Side-chain swaps in a minibinder against a PUM-HD domain-containing protein

The target was a PUM-HD domain-containing protein from Bilateria.

Target sequence: MQVCNLSTHPYGCRVIQRVLEHCTAEQKRPVLDQLHLHIRALIVDQYGNYVIQHVIEHGSADDRNRIVKEIQGEVLQFAQHKFASNVIEKCLTSGEPHHKSALITEVCGGPNDTSTPLLAMMKDQFANYVVQKMLDVADSAHRKKMMLAIKPHIPALRKYNYGKHIIRIVITGNPGN

Starting binder sequence: MLSLESLLEIIVKVLMEDIREETGGDDNEKLSPDDMKVIFRFARQVVKIIFPNDKEGEEILERWKKRIKKEE

Predicted complex (target, then binder):
Amino acid sequence: MQVCNLSTHPYGCRVIQRVLEHCTAEQKRPVLDQLHLHIRALIVDQYGNYVIQHVIEHGSADDRNRIVKEIQGEVLQFAQHKFASNVIEKCLTSGEPHHKSALITEVCGGPNDTSTPLLAMMKDQFANYVVQKMLDVADSAHRKKMMLAIKPHIPALRKYNYGKHIIRIVITGNPGN
Amino acid sequence: MLSLESLLEIIVKVLMEDIREETGGDDNEKLSPDDMKVIFRFARQVVKIIFPNDKEGEEILERWKKRIKKEE
């Protein structure tokens, strides 16, 4: 509980971030153990989300896996959140390749997909940036799958300011690297 | 590997810089007693988490308190 209280405080969150950046794995372990107890509360917090992003960047592969597991199955919900969307973007930027693939696959849906989260995400003020990040980091196969899933929605997306950047990426074929 | 003293120095310095930036950032402005209280409270909490029974952290923080107060 003490670590969670620190992580949601404007100055306390910065202390935790410096610990994650500068301490050895052994020194960090008690802090990380406490953070993992409260991942879902932290990723939606105005300060805690930065702490979780630092865990993704500075933690072990196991630490990153545990965070991604809390997000899987709820990518649409968290991507539409002002603060949790940043955590998803960090997972996409600094996560393991298989975590990136899992998150992208979740929003693309399966082969029998009749309703995917992509359209809702592309219309959303926060989730549209998650879609853009997914396009930036996707491998060739996932990028092609995403672009094919997005193309039928382009007429609907032209009405939204949030969609304009995604439409440009799909039309130009540029991954945005 | 960071020593306890080096870690505490980093934490305290970063917190002081962050607080100064939020209060206007004047290099000649002193941190208020309340701001210093916040800094040392958070530093002490980190010591308790990482080094739960280590008296050295408290001694280092007390030396820093006295040094900063004299330099004001």
């Amino acid at each position: 509980m003490q670590v969670c209280n620190l992580s949601t405080h404007p100055y306390g969150c910065r202390v935790i971030q410096r610990v994650l950046e500068h301490c050895t794995a052994e020194q960090k372990r008690p802090v990380l153990d406490q953070l993992h107890l409260h991942i879902r509360a932290l990723i939606v917090d105005q300060y805690g989300n930065y702490v979780i992003q630092h865990v993704i960047e500075h933690g072990s592969a196991d630490d990153r896996n545990r965070i991604v597991k809390e997000i899987q199955g709820e990518v649409l919900q968290f991507a539409q959140h002002k603060f949790a969307s940043n955590v998803i973007e960090k997972c996409l930027t600094s996560g393991e390749p298989h975590h990136k693939s899992a998150l992208i696959t979740e929003v693309c849906g399966g082969p029998n997909d009749t309703s995917t989260p992509l359209l809702a995400m592309m219309k959303d003020q926060f989730a549209n940036y998650v879609v853009q990040k997914m396009l930036d980091v996707a491998d060739s196969a996932h990028r092609k799958k995403m672009m094919l899933a997005i193309k039928p929605h382009i007429p609907a997306l032209r009405k939204y300011n949030y969609g304009k950047h995604i439409i440009r990426i799909v039309i130009t074929g540029n991954p945005g690297n | 590997m960071l020593s306890l003293e080096s870690l505490l120095e980093i934490i305290v310095k970063v917190l002081m810089e962050d607080i100064r930036e939020e209060t206007g950032g004047d290099d000649n402005e002193k941190l208020s007693p309340d701001d210093m209280k916040v800094i040392f409270r958070f530093a002490r909490q980190v010591v308790k988490i990482i080094f739960p029974n280590d008296k050295e952290g408290e001694e280092i923080l007390e030396r820093w308190k006295k040094r900063i107060k004299k330099e004001e």

All structures and binding effects described here were computed, and none was measured.

1. For the I50->A mutant, predicted affinity fell relative to the baseline, the best design so far and at this point the starting sequence. In the binder's second helix, I50 had rested against target V19, Q27 and V31, whereas the mutant could not be placed reliably on the target. A lone methyl group was probably too small to cover this largely hydrophobic patch.

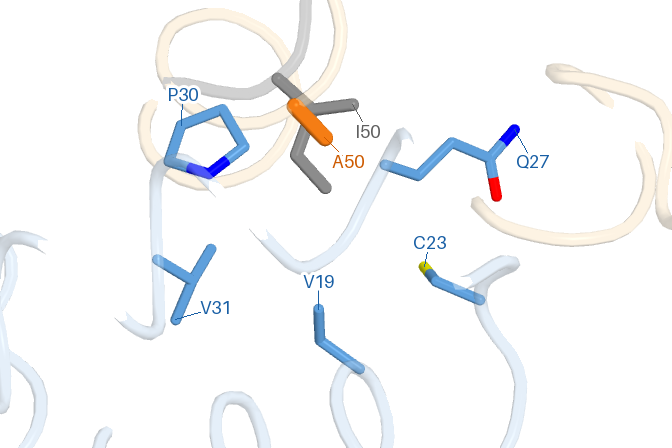
The I50->A swap beside target V19, Q27 and V31, with the old side chain in gray, the new one in orange and target residues in blue. These views use one predicted model apiece and draw its polar contacts as dashes; the description keeps to bonds found in a majority of the models.

2. When the binder took on M1->H + E22->M + I50->L, its predicted engagement with the target was impaired. Binder M1, at the N-terminus, had touched target T24, and E22, in the first helix, had hydrogen-bonded to target Y11. Methionine could not be expected to keep that bond, and leucine branches differently from isoleucine, but the mutant's position was uncertain and no single swap could be blamed.

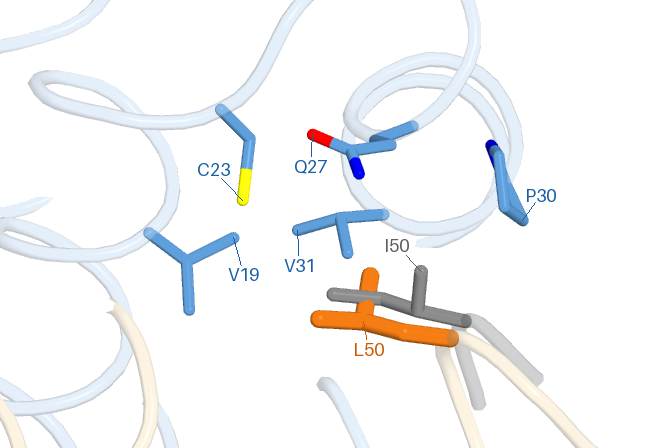
The I50->L swap near target V19, Q27 and V31.

3. The I49->F mutant lost predicted affinity. Binder I49 had lain against target V3, P30 and V31, and no dependable arrangement emerged with phenylalanine. Since both residues are hydrophobic, the ring's bulk or flat shape was the likelier problem.

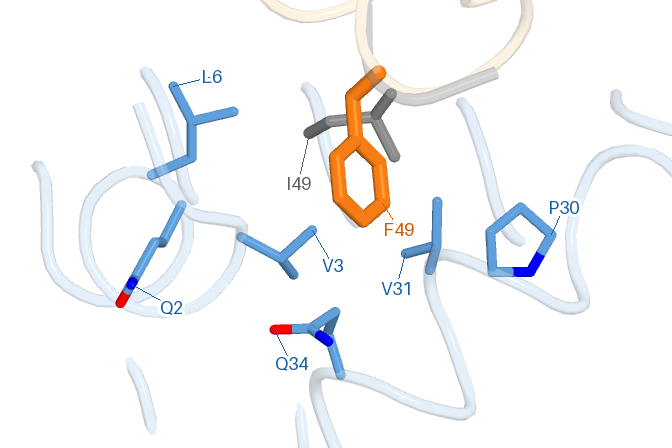
The I49->F swap near target V3, P30 and V31.

4. Under F42->Q, the modelled interaction was disfavoured. From the second helix, binder F42 had spread across target L6, H9, Y11 and G12, where glycine's lack of a side chain leaves room for a ring. The mutant's binding mode was unresolved, plausibly because a flexible, polar amide could not replace that broad nonpolar face.

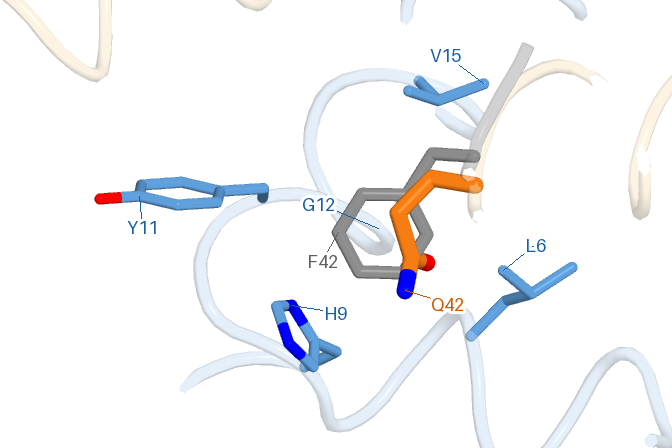
The F42->Q swap near target L6, H9, Y11 and G12.

5. The predicted effect of E22->Y on binding was negative. Binder E22 had both leaned on and hydrogen-bonded to target Y11, while the mutant had no trustworthy placement. Losing the carboxylate may have mattered, particularly with the target's positively charged R14 nearby.

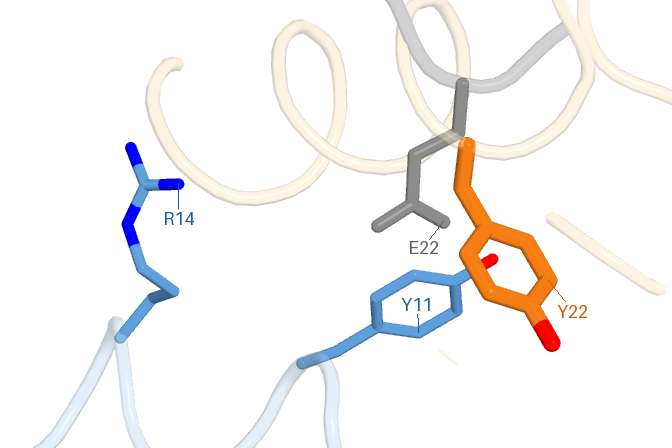
The E22->Y swap near target Y11 and R14.

6. For V46->Y, computed affinity dropped below the baseline. Binder V46, in the second helix, had only grazed target V15 and V19, and the mutant complex was poorly defined. Light contact did not necessarily mean spare room, and tyrosine may have been too large for the gap.

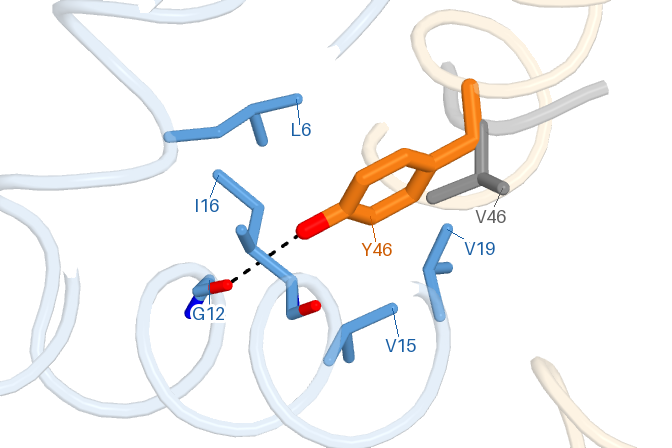
The V46->Y swap near target V15 and V19.

7. With L15->V + D18->Y + I50->Y, engagement was expected to suffer. In the binder's first helix, L15 had contacted target Y11 and V15, and D18 had formed a salt bridge with target R14. The mutant removed that charge and put a large ring where I50 had met target V19, Q27 and V31. It could not be positioned with confidence, and the swaps' separate effects were unknown.

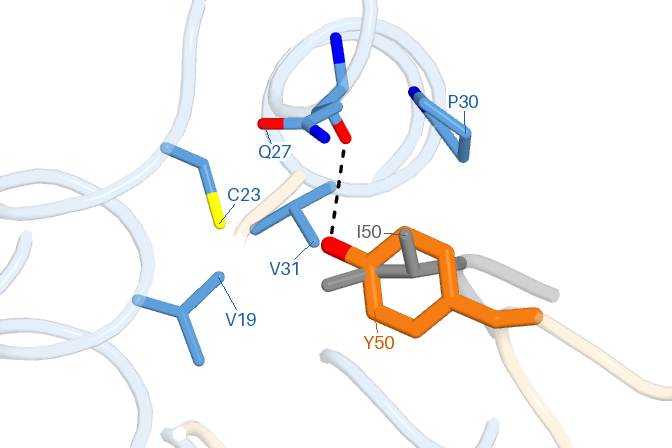
The I50->Y swap near target V19, Q27 and V31.

8. The F42->A + I49->V + I50->A mutant gave up predicted affinity. All three swaps shrank second-helix side chains that had covered the target from L6 and Y11 to P30 and V31, and no clear binding mode remained. Lost hydrophobic surface was the probable cause, although I50->A had been harmful alone and the other swaps could not be judged individually.

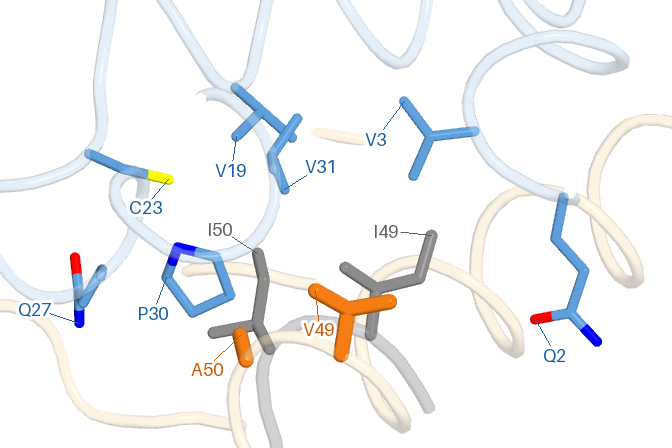
The I49->V and I50->A swaps near target V3, V19, P30 and V31.

9. Under L15->V, interaction was predicted to be favoured, and this mutant became the baseline. The binder's valine only brushed target Y11 and V15, which leucine had pressed against. Binder I49 also lost target V3 and V31, and I50 lost target V19. These losses did not explain the gain, though a shorter side chain may have eased crowding. The same swap had been part of mutant 7, showing how a combination can conceal a useful change.

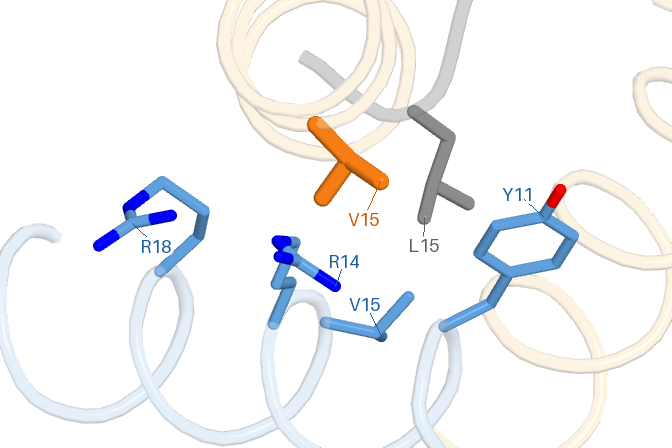
The L15->V swap near target Y11 and V15.

10. The computed effect of V14->A + V15->T + D18->N was positive, and all three first-helix swaps were carried forward. Binder A14 kept valine's contact with target R18, while T15 settled against target R14 and V15. Binder D18 had by then only been resting on target R14, whereas N18 hydrogen-bonded to both R14 and R18. Elsewhere, binder I19 reached target R14 and F42 reached target V15, but L2 lost its backbone hydrogen bond to target Q27. Small or polar side chains seemed to suit the arginines, although no swap could be credited alone.

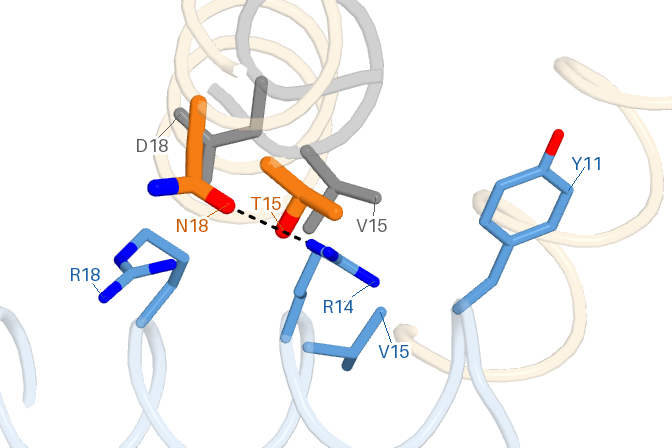
The D18->N and V15->T swaps near target R14, V15 and R18.

11. For L7->T + I10->Q + I11->R, predicted affinity fell sharply. Along the first helix, binder L7 had met target C23, I10 had met H22, and I11 had met R18, V19 and H22. The mutant's placement was unreliable. Making this hydrophobic strip polar, and adding a positive charge near target R18, could both have contributed.

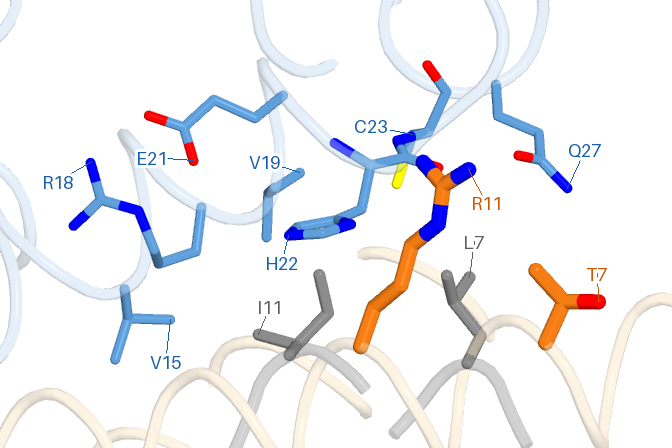
The I11->R and L7->T swaps, superimposed on the earlier design's pose, near target R18, V19, H22 and C23.

12. When the binder took on I10->A, its modelled engagement was essentially preserved, and the baseline was left unchanged. Alanine lost isoleucine's contact with target H22, but binder A14, one helical turn along, picked it up. This compensation may explain why the larger side chain was dispensable.

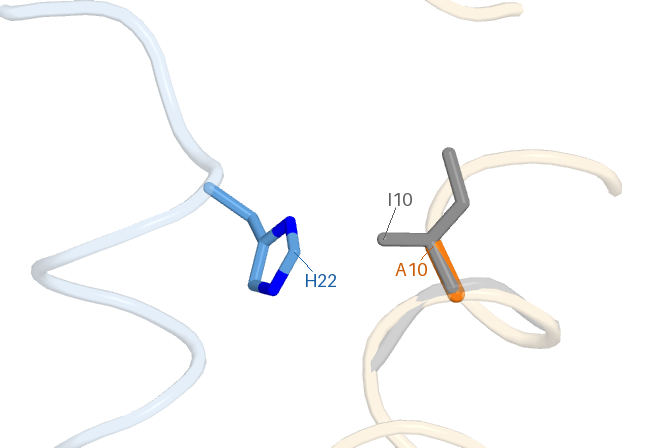
The I10->A swap near target H22.

13. The Q45->M + I50->S + F51->H mutant lost a great deal of predicted affinity. Binder Q45, in the second helix, had skimmed target Q2 and L6, and F51, in the following loop, had skimmed Q27. With no credible structure for the mutant complex, the cause was uncertain. A small polar serine replacing I50 against target Q27 and V31 was a reasonable suspect, given the result with alanine.

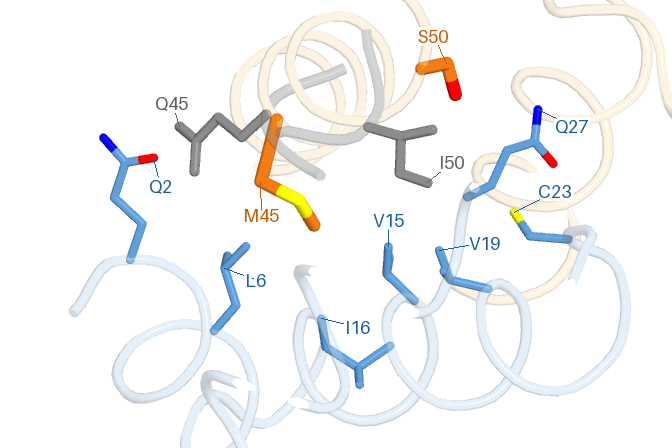
The Q45->M and I50->S swaps near target Q2, L6, V19 and Q27.

14. Under A43->L, the computed interaction was favoured, and the swap joined the baseline. In the second helix, alanine had scarcely reached target V15, whereas leucine sat firmly against it, probably filling a hydrophobic gap. Binder N18 and E22 also gained contact with target R14, as did F51 with target Q27. In exchange, binder T15 lost target R14, L31 lost target Y11, and F42 lost target V15.

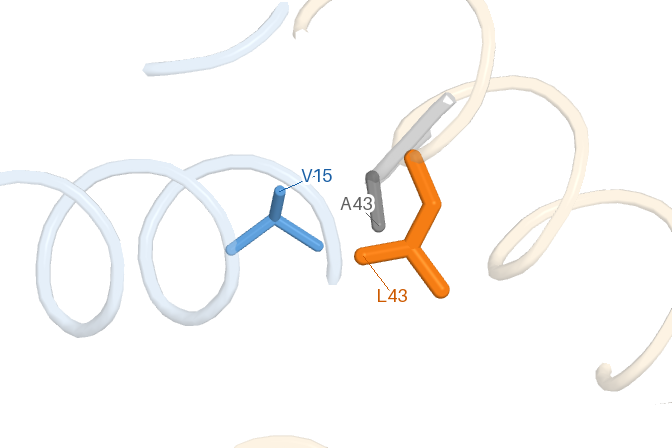
The A43->L swap near target V15.

15. The predicted effect of I11->T was strongly negative. Binder I11 had made only light contact with target R18, V19, H22 and C23. Threonine lay against target V15 and R18 instead, while binder L7 lost target H22 and binder T15 lost target V15. Isoleucine's hydrophobic bulk may have held the first helix in position, a reading also consistent with mutant 11.

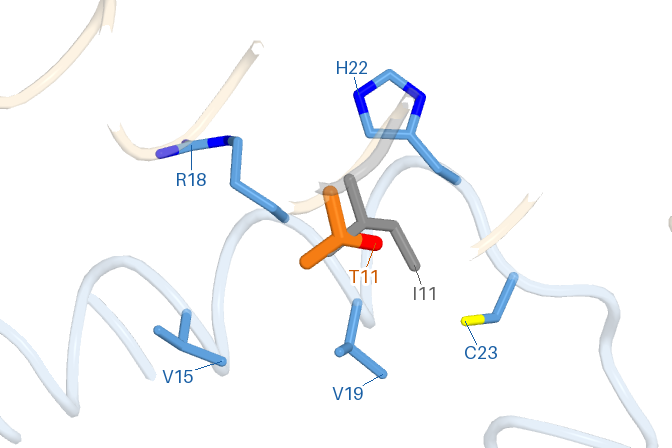
The I11->T swap near target V15, R18, V19 and H22.

16. For I39->L, modelled affinity declined. Binder I39, in the second helix, had rested on target Y11, but leucine left that ring and merely grazed target V15. Binder T15, Q45 and I50 gained contacts with target R14, L6 and V19, respectively, without making up the difference. Isoleucine's shape appeared better matched to the tyrosine.

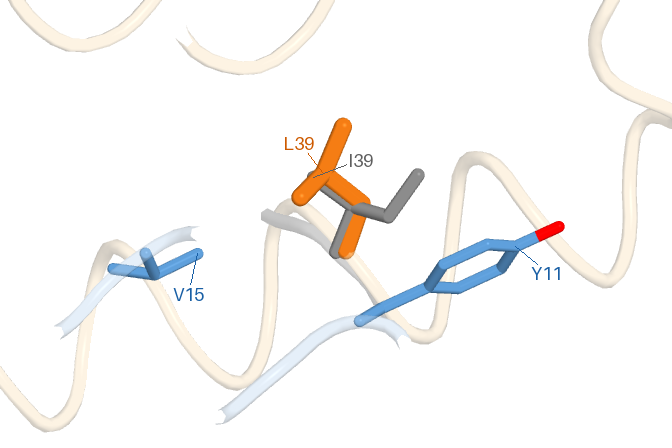
The I39->L swap near target Y11 and V15.

17. With D34->E, engagement was expected to stay about the same, and the swap was not adopted. Neither acid made lasting contact with the target from this second-helix position, so lengthening the side chain while keeping its charge presumably changed little.

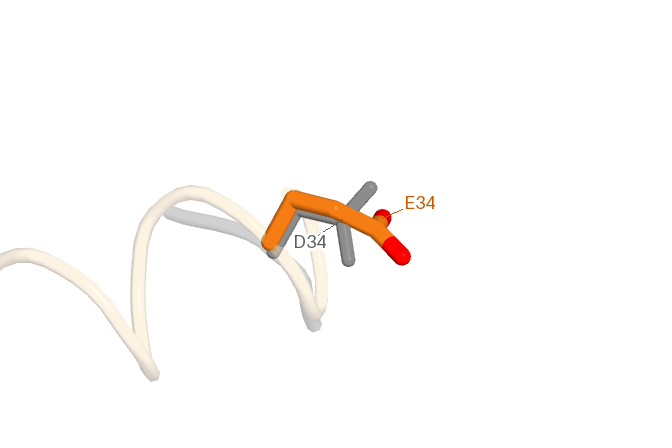
The D34->E swap, with no target residue close enough to be drawn.

18. The L7->E + N18->D + V46->N mutant lost much of its predicted affinity. Binder L7 had lain against target H22 and C23, N18 had hydrogen-bonded to target R14, and V46 had lightly touched target L6, V15, I16 and V19. The mutant's binding mode could not be established. Aspartate had paired with target R14 in the starting design, so the polar replacements at 7 and 46 seemed the likelier causes, though neither was tested alone.

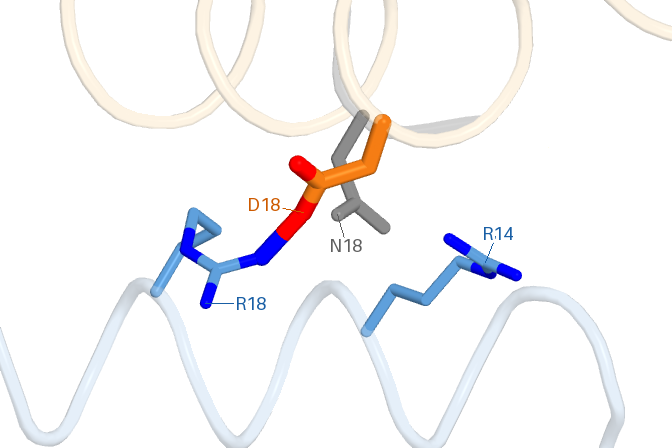
The N18->D swap near target R14 and R18.

The best design overall was mutant 14, which differed from the start by V14->A + L15->T + D18->N + A43->L. Its predicted binding was far better, and its interface was modelled with confidence.

Final binder sequence: MLSLESLLEIIVKATMENIREETGGDDNEKLSPDDMKVIFRFLRQVVKIIFPNDKEGEEILERWKKRIKKEE

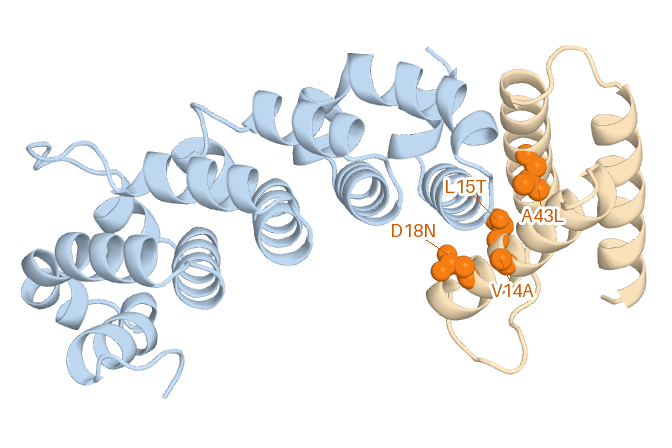
The whole final complex, with the target in pale blue, the binder in pale orange and side chains that differ from the start as orange spheres.

The predictions favoured a closely fitted hydrophobic face on the binder's second helix: I39 against target Y11, an aromatic F42 over target L6, H9, Y11 and G12, L43 against target V15, and I49 and I50 against target P30, Q27 and V31. On the first helix, they favoured a hydrophobic I11 and, on evidence from combined swaps only, L7 near target H22 and C23. Position 15 did better with a small branched side chain than with leucine, while position 10 tolerated alanine.

Polar contacts in the preferred model centred on target R14, which hydrogen-bonded to binder N18 and formed a salt bridge with E22, and on target Y11, which hydrogen-bonded to binder D35. Binder A14 lay against target R18, although it and N18 were supported only as part of a combination. The changes the predictions argued against were aromatic rings at binder positions 22, 46 and 49, polar replacements at 11 and 42, shrinking I50, and even the conservative move to leucine at 39.